# Editing an antibody against a nucleotide pyrophosphohydrolase

The target is a nucleotide pyrophosphohydrolase from Lactobacillaceae, or possibly one domain of it: MDNEIIKKLIEFRDEREWSKYHTLKNLAISVNLEASEILEFFQWKDDLENDEKEQISEEIADTLIYLLYMCEKLDVNPNEIILNKIMKNKQRKWEKLENDERCNN

The starting binder is an antibody Fv, with heavy-chain and light-chain variable domains: VH: QVQLQQSGPELVRPGASVKMSCKASGYTFTVSAMHWVKQRPGQALEWIGMIFPQAPYTTLNQKFRGKATLNVDKSSNTAYMQLSSLTSEDSAVYYCARFALKSAYWGQGTTLTVSS VL: DIQMTQSPASLSASVGETVTITCRASENIGSSLTWYQQKQGKSPQLLVYNADSLAEGVPSRFSGSGSGTQFSLKINSLQPEDFGGYFCQHSKNFLYTFGGGTKLEVK

Predicted structure:
Amino acid sequence: MDNEIIKKLIEFRDEREWSKYHTLKNLAISVNLEASEILEFFQWKDDLENDEKEQISEEIADTLIYLLYMCEKLDVNPNEIILNKIMKNKQRKWEKLENDERCNN
Amino acid sequence: QVQLQQSGPELVRPGASVKMSCKASGYTFTVSAMHWVKQRPGQALEWIGMIFPQAPYTTLNQKFRGKATLNVDKSSNTAYMQLSSLTSEDSAVYYCARFALKSAYWGQGTTLTVSS
Amino acid sequence: DIQMTQSPASLSASVGETVTITCRASENIGSSLTWYQQKQGKSPQLLVYNADSLAEGVPSRFSGSGSGTQFSLKINSLQPEDFGGYFCQHSKNFLYTFGGGTKLEVK
């Protein structure tokens, strides 16, 4: 995640004086509401229509924006927490493979 | 409030190894990397490397490969750095640090003196 | 590795003057630049993150600017407490390099 994007998001929030509304609770609710907009594209169908890519991309962007505001609120670097989680997920696979080897031996 | 408490000063002989510690409090230890930084008297800061505590996962400055080893104990929220094959060039203050999104927290430093 | 060239290495100034310290990166680092102040015998203190965002509690006489490869820290109307060391740092791609530092001394 580019630090410039986070900087622009903070500027946008502050220009509108929205920082007082950005409690962690309100941001989490907003993430869930925007993610539900993504689900609507698939409520009664399995596939995305060819002309819906722009619309779903806007909802994906809104969801990401609120997640980034949560990172700012928590004072965590989104790139760090993502990388840390990727490495944790790789360790789970390694532990599973090691356990399978023990059982086979 | 975030605090990084480092172990006390060390005086060691050339060729030995030393292990220093950094105990973190006031934040969730596993959500950020712990960084280590070297500063010789009157010199610039020099990044040694960082460790992500969960996996754990270590990234070192190429200059310090074979010199520094980073570890963590998640149960005590403590990071460790071991320096090996010590020479007088290793005499310095060593800091642990957390670089968050909008803030940076530094330990008080551990002074290492390598002397015959 | 990305090299950080900080200048000047030392600088003499009087209280009330305005000074500028620069850092140059050997390749584009976007806005991933941080400025620290370090008083003698003390740990560094954060001044500016993301090239131009002031850390909490930092006086407005400090300002950061730049993007890409060229960055500046400006201190307007120097106060007695502003004398000391200043360092830049990049953080692109989870690699961290400090500039060589600037020693700001009272004239």

The site spans three parts of the target. Its N-terminal helix faces light-chain CDR-L1 and CDR-L2. Glu72 and the nearby loop from Asp75 to Asn77 meet heavy-chain CDR-H3. The following helix, from Asn79 onward, lies against CDR-H1, CDR-H2 and CDR-L3.

All structures and binding effects here are computed rather than measured, and they may be mistaken. Residues are numbered sequentially along each chain. Each design is built on, and compared with, the best so far, called the baseline.

## The Asp75 loop and its surroundings

Heavy-chain Ser103 hydrogen-bonds to target Asp75. Would S103F make a stronger or a weaker candidate for binding?

Weaker, the prediction suggests, so the edit is dropped. The model cannot place this design reliably, leaving its contacts unknown. Phenylalanine has no side-chain donor for a carboxylate, so the loss of that bond is a plausible cause.

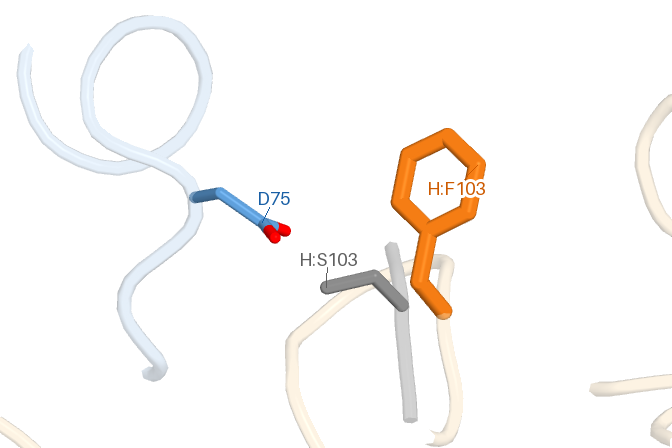
Heavy-chain S103F beside target Asp75, with the old side chain gray, the new one orange and the target blue, as in all the close-ups. These views use one predicted model apiece and draw its polar contacts as dashes; the text follows the consensus of the predictions, so the two can differ.

Heavy-chain Ala33 grazes target Glu80, and light-chain Ser32 hydrogen-bonds to target Asn3. Are heavy-chain A33W and light-chain S32K a help, a hindrance or neither?

A large hindrance, as predicted, and neither is kept. No dependable pose emerges. Both edits add bulk where a small residue meets the target, so either could crowd the interface.

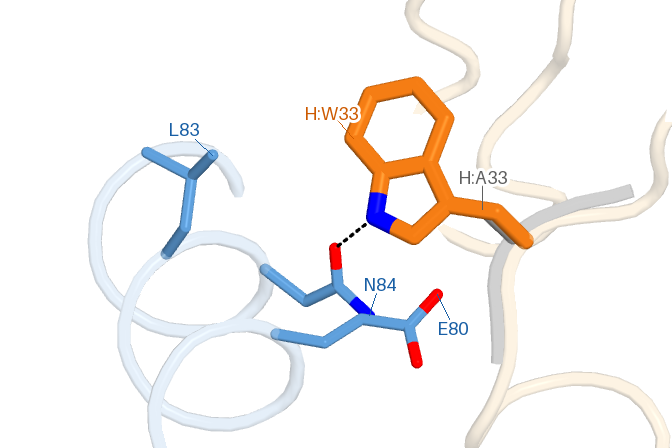
Heavy-chain A33W with target Glu80, Leu83 and Asn84.

Heavy-chain Tyr57 rests on target Met87, while Ala100 contacts target Asp75 and Ser103 hydrogen-bonds to it. Could heavy-chain Y57W, A100H and S103N cost the binder some grip?

Yes, the modelled grip loosens, and the baseline stands. The binding geometry is uncertain. Enlarging two residues beside Asp75 may crowd it, though the tryptophan could also be responsible.

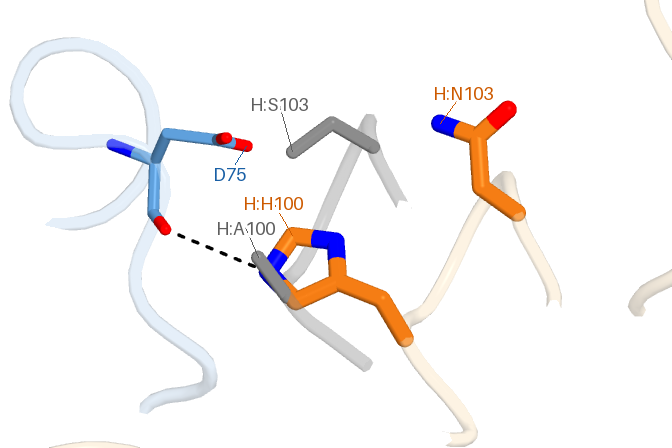
Heavy-chain A100H and S103N around target Asp75.

Heavy-chain Gln54 lies against target Asn84 and Lys88, and Ala55 against Met87. Heavy-chain Leu101 contacts target Ile6, Glu72, Asp75 and Asn77, with a backbone hydrogen bond to Asp75. Are heavy-chain Q54L, A55I and L101A expected to enhance or reduce affinity?

They are expected to reduce it and are discarded. There is no trustworthy pose to inspect. Alanine probably cannot fill the space leucine occupies between target segments, but that edit is not tested alone.

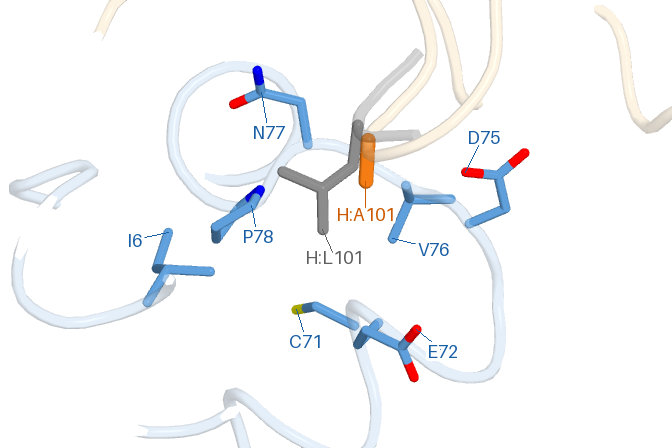
Heavy-chain L101A among target Ile6, Cys71, Glu72 and Asp75 to Pro78.

## The heavy-chain loops along Glu72 to Gln91

Heavy-chain Ser32, in CDR-H1, only brushes target Glu80. Would S32L be a stronger or a weaker candidate?

Stronger, by prediction, and S32L enters the baseline. The leucine settles against target Val76. Covering this nonpolar loop residue with a hydrophobic side chain likely supplies packing that serine cannot.

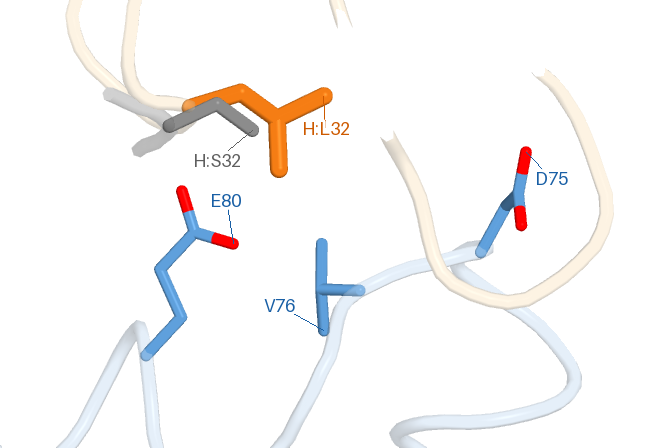
Heavy-chain S32L near target Asp75, Val76 and Glu80.

Heavy-chain Leu101 now contacts target Ile6, Glu72, Asp75 and Val76, and Ser103 still hydrogen-bonds to Asp75. What is the verdict on heavy-chain L101V with S103R?

A predicted hindrance, so both are left behind. Val101 keeps the backbone bond to Asp75 and touches Asn77, but loses leucine's packing. Arg103 scarcely reaches Asp75, despite their opposite charges. Heavy-chain Lys102 gains a bond to the Glu72 backbone and shifts its packing from Glu72 to Asp75, while Ala100 loses its contact. Fit appears to matter more here than charge alone.

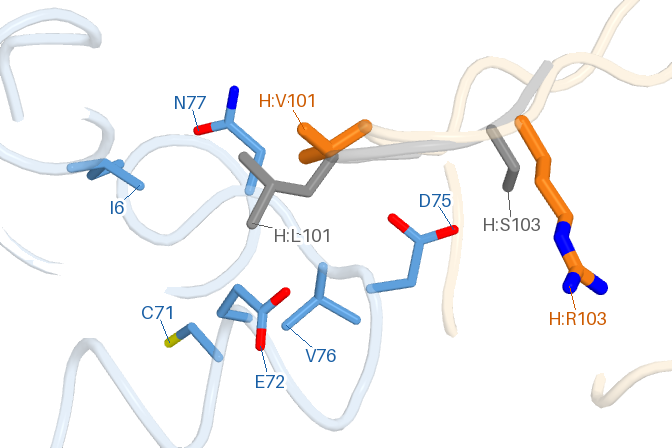
Heavy-chain L101V and S103R with target Ile6, Cys71, Glu72 and Asp75 to Asn77.

Heavy-chain Phe52 lies across target Glu80, Leu83 and Asn84, Gln54 touches Lys88, and Ser103 bonds to Asp75. Could heavy-chain F52H, Q54W and S103N loosen the binder's hold?

No, the predicted hold stays about the same, and the baseline is unchanged. His52 gives up Leu83 but hydrogen-bonds to Asn84, and Trp54 spreads over Asn84, Lys85 and Lys88. Gains and losses may cancel. Asn103 preserves the bond to Asp75, suggesting that this position can accept another compact donor.

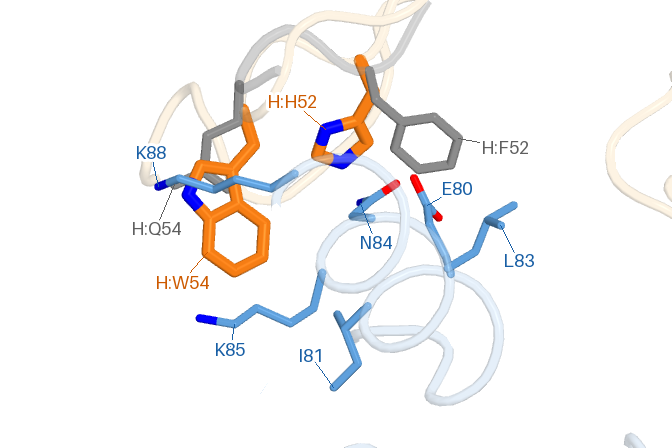
Heavy-chain F52H and Q54W with target Glu80, Ile81, Leu83, Asn84, Lys85 and Lys88.

Heavy-chain Ala55 skims target Gln91, Tyr57 covers Leu83 and Met87, and Ser103 bonds to Asp75. Should heavy-chain A55D, Y57F and S103R raise or lower affinity?

They are expected to lower it sharply, and none is retained. The model finds no convincing placement. A charge near nonpolar Met87 could be costly, as could losing tyrosine's hydroxyl or again putting arginine at 103.

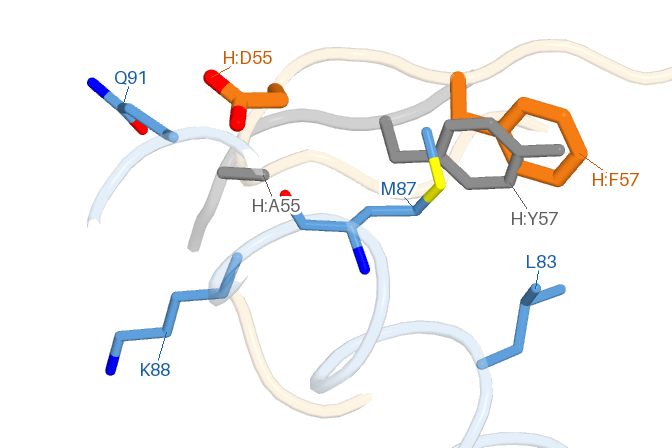
Heavy-chain Y57F and A55D with target Leu83, Met87, Lys88 and Gln91.

Heavy-chain Phe52 contacts target Glu80, Leu83 and Asn84, heavy-chain Leu101 sits between Ile6 and the Asp75 loop, and light-chain Ser32 bonds to Asn3. Would heavy-chain F52Y and L101I, with light-chain S32T, make a stronger or a weaker candidate?

Weaker in the calculation, so the baseline holds. The pose is too uncertain to show why. Each edit looks conservative, but an added hydroxyl or a branch near the backbone can disturb a close fit.

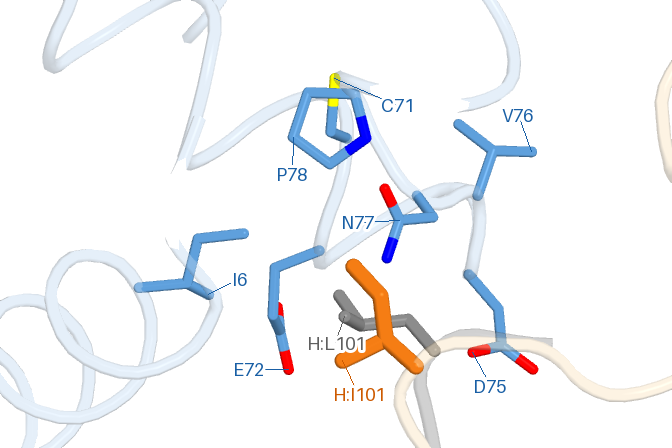
Heavy-chain L101I among target Ile6, Cys71, Glu72 and Asp75 to Pro78.

In this baseline, heavy-chain Ala33 makes a backbone hydrogen bond to target Glu80. Does A33G help or hinder?

Neither, according to the prediction, and it is not adopted here. Gly33 only grazes Glu80, while heavy-chain Gln54 gains contact with target Asn84. The alanine methyl group seems dispensable.

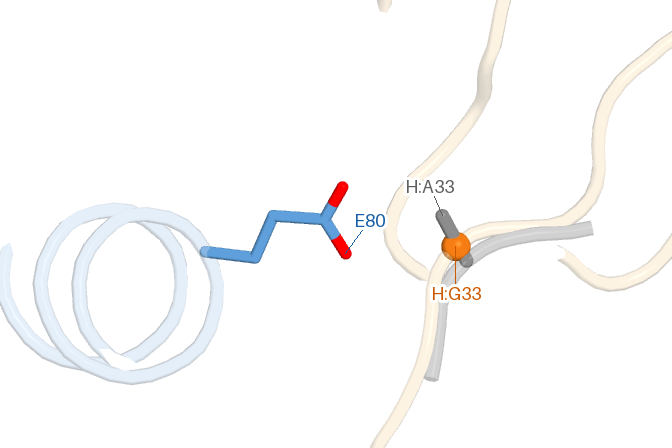
Heavy-chain A33G beside target Glu80.

Heavy-chain Ala55 lightly touches target Gln91, Ala100 rests on Asp75, and Leu101 contacts Ile6, Glu72, Asp75 and Val76. Could heavy-chain A55Y, A100Y and L101K cost some grip?

Yes, the predicted grip loosens greatly, and all three are dropped. No reliable complex results. Large rings replace two methyl groups, and a charge replaces the leucine beside Ile6 and Val76. Any of these could spoil the fit.

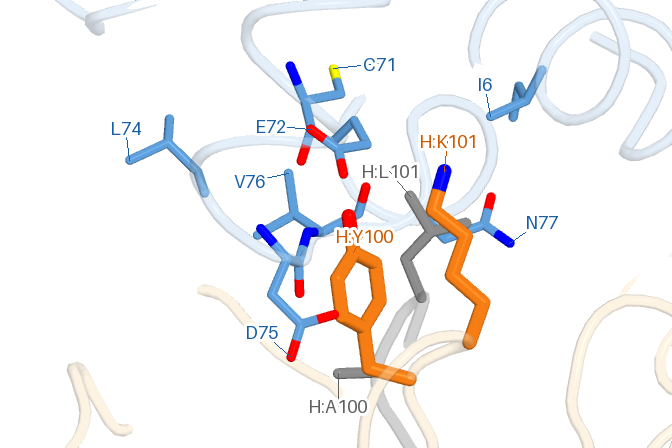
Heavy-chain L101K and A100Y, laid onto the earlier design's pose, with target Ile6, Cys71, Glu72 and Leu74 to Asn77.

Heavy-chain Val31 has only glancing contact with target Val76, Ile81 and Asn84. Is V31S expected to enhance or reduce affinity?

It is expected to do neither, so valine stays. Ser31 just brushes Asn84. The valine side chain probably contributes little in this baseline.

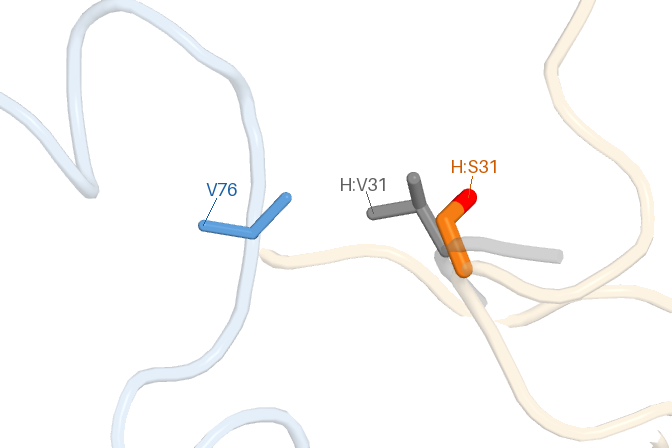
Heavy-chain V31S near target Val76.

Heavy-chain Leu32 lies against target Val76, and Ala100 against Asp75. Would heavy-chain L32S with A100G be a stronger or a weaker candidate?

Weaker, as modelled, so leucine and alanine remain. Ser32 loses Val76, and Gly100 hardly meets Asp75. Heavy-chain Lys102 also loses packing against Glu72, although Arg98 gains a bond to the Asp75 backbone. Undoing S32L plausibly explains some of the decline, and glycine may add to it.

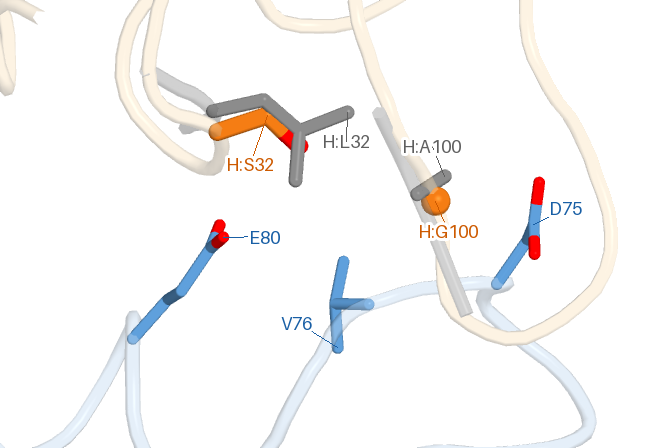
Heavy-chain L32S and A100G with target Asp75, Val76 and Glu80.

## The N-terminal helix and the heavy-chain side of the site

Light-chain Ser32 and Asn50 both hydrogen-bond to target Asn3, while light-chain Ser53 has no consistent contact. How would you judge light-chain S32D, N50W and S53T for binding?

A predicted help, and all three join the baseline. Asp32 keeps the bond to Asn3 and also lies against it. Trp50 covers target Ile6, Lys7 and Ile10, with a backbone hydrogen bond to Lys7, while Thr53 merely skims Lys7. Heavy-chain Leu101 regains contact with Asn77. A broad ring suits two isoleucines and the hydrocarbon stem of a lysine, making tryptophan a likely contributor, though it is not isolated.

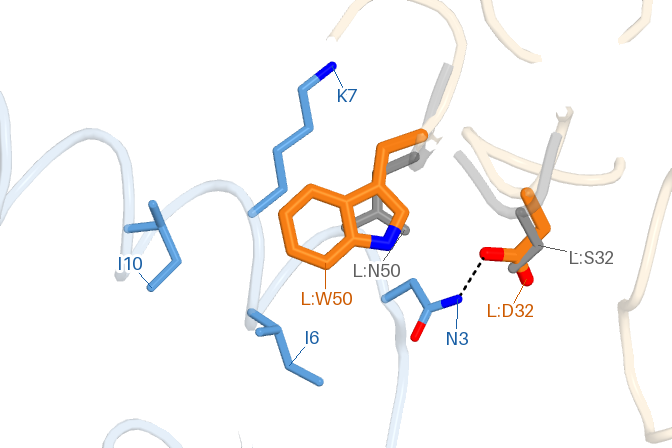
Light-chain N50W and S32D with target Asn3, Ile6, Lys7 and Ile10.

Heavy-chain Ala33 has its backbone bond to target Glu80, and Pro53 makes no lasting target contact. Could heavy-chain A33G with P53L cost the binder some grip?

No, the modelled grip tightens, and both edits are carried forward. Gly33 keeps the bond, and Leu53 stays off the target. The changes lie nearby in CDR-H1: Phe29 meets target Val76, and Val31 meets Ile81 and takes over from Thr30 the backbone bond to Asn84. The loops may be settling differently. A33G alone makes little difference on the earlier baseline, which points tentatively to P53L or the combination.

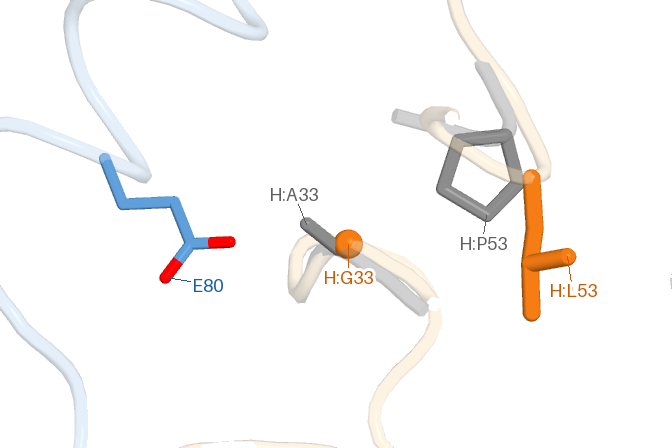
Heavy-chain A33G and P53L, with target Glu80.

Heavy-chain Ala55 now nestles against target Asn84, Met87 and Lys88, and Ala100 against Asp75. Light-chain Trp50 covers target Ile6, Lys7 and Ile10. Are heavy-chain A55V and A100G, with light-chain W50N, expected to enhance or reduce affinity?

They are expected to reduce it and are not kept. Asn50 only brushes Asn3 and Lys7, Gly100 draws away from Asp75, and Val55 trades Asn84 for Gln91. Heavy-chain Gln54 gains bonds to Asn84 and Lys88, but Val31 loses its backbone bond, and Pro56 and Lys102 lose packing. Uncovering the target's isoleucines is a likely cost, inseparable here from the other edits.

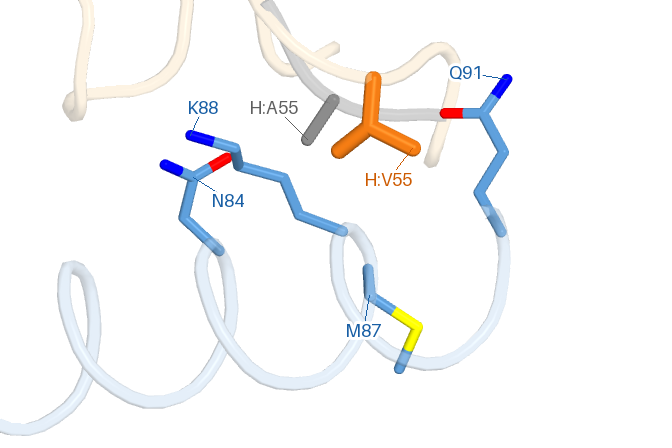
Heavy-chain A55V with target Asn84, Met87, Lys88 and Gln91.

## The light-chain rim

Light-chain Gly30 makes slight contact with target Glu4. Would G30F be a stronger or a weaker candidate?

Neither; it is predicted to be about equivalent, and glycine stays. The ring does lie against Glu4, but covering a charged residue at the rim probably offers little hydrophobic benefit.

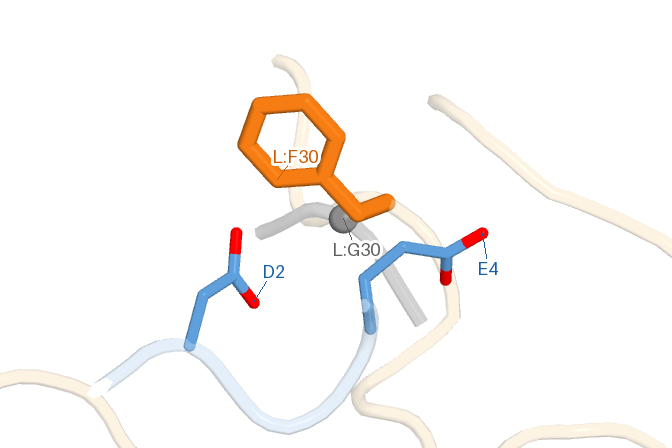
Light-chain G30F near target Asp2 and Glu4.

Light-chain Ser91, in CDR-L3, has no persistent contact with the target. Is S91D a help, a hindrance or neither?

Neither, by prediction, and the baseline stands. Asp91 also finds no target partner, which may be why it matters little. Heavy-chain Ala55 loses contact with target Asn84, without an evident cost.

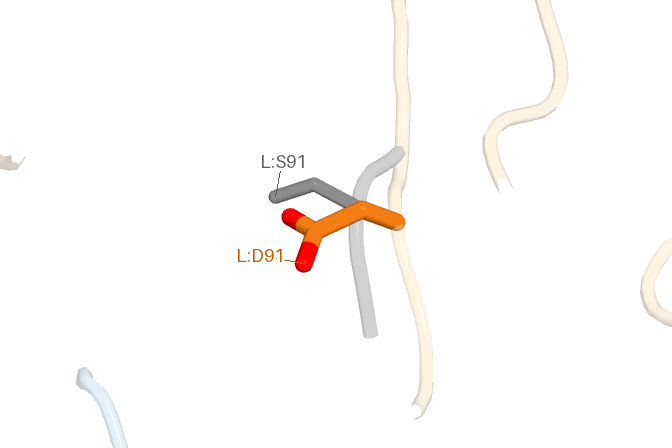
Light-chain S91D, with no target residue close enough to be drawn.

## What the target asks of a binder

The best design carries heavy-chain S32L, A33G and P53L, and light-chain S32D, N50W and S53T: VH: QVQLQQSGPELVRPGASVKMSCKASGYTFTVLGMHWVKQRPGQALEWIGMIFLQAPYTTLNQKFRGKATLNVDKSSNTAYMQLSSLTSEDSAVYYCARFALKSAYWGQGTTLTVSS VL: DIQMTQSPASLSASVGETVTITCRASENIGSDLTWYQQKQGKSPQLLVYWADTLAEGVPSRFSGSGSGTQFSLKINSLQPEDFGGYFCQHSKNFLYTFGGGTKLEVK

It is predicted to bind far better than the starting design, with moderate confidence in the modelled interface.

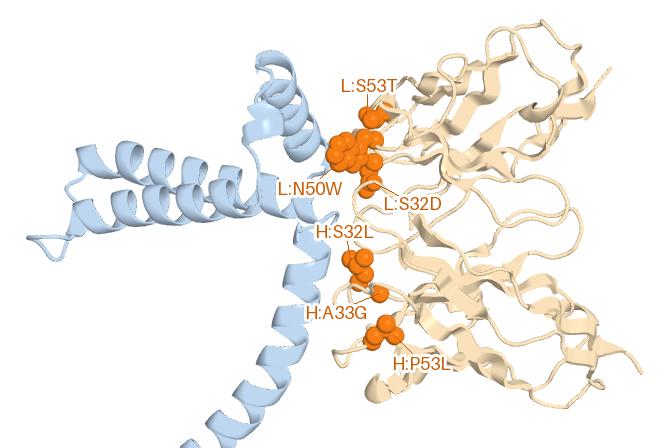
The whole final complex, with the target pale blue, the binder pale orange and the side chains that differ from the start as orange spheres.

At the target's Asp75 loop, the predictions favor keeping CDR-H3 as it is: a small Ala100, Leu101 reaching across to Ile6, Lys102 forming a salt bridge with Glu72, and a compact hydrogen-bond donor at 103. Every design that alters heavy-chain 100 or 101 fares worse, though always with other edits present.

Along the following helix, they favor leucine at heavy-chain 32, which first meets target Val76 and in the final model lies against Glu80. Heavy-chain Gly33 and Val31 supply backbone bonds to Glu80 and Asn84, with glycine favored in company with Leu53. Heavy-chain Phe52 and Tyr57 and light-chain Phe94 give aromatic cover around target Leu83, while a small heavy-chain Ala55 fits beside Met87.

On the N-terminal helix, they favor a broad aromatic at light-chain 50 over target Ile6 and Ile10. Polar partners surround it: light-chain Asp32 for Asn3, Ser31 for Glu4 and Asp52 for Lys7.

The predictions argue against phenylalanine at heavy-chain 103. Less firmly, since those edits come in groups, they disfavor arginine there, bulk at heavy-chain 33, 55 or 100, and lysine at heavy-chain 101 or light-chain 32. A ring added at the charged rim, or a charge that finds no partner, brings no predicted gain.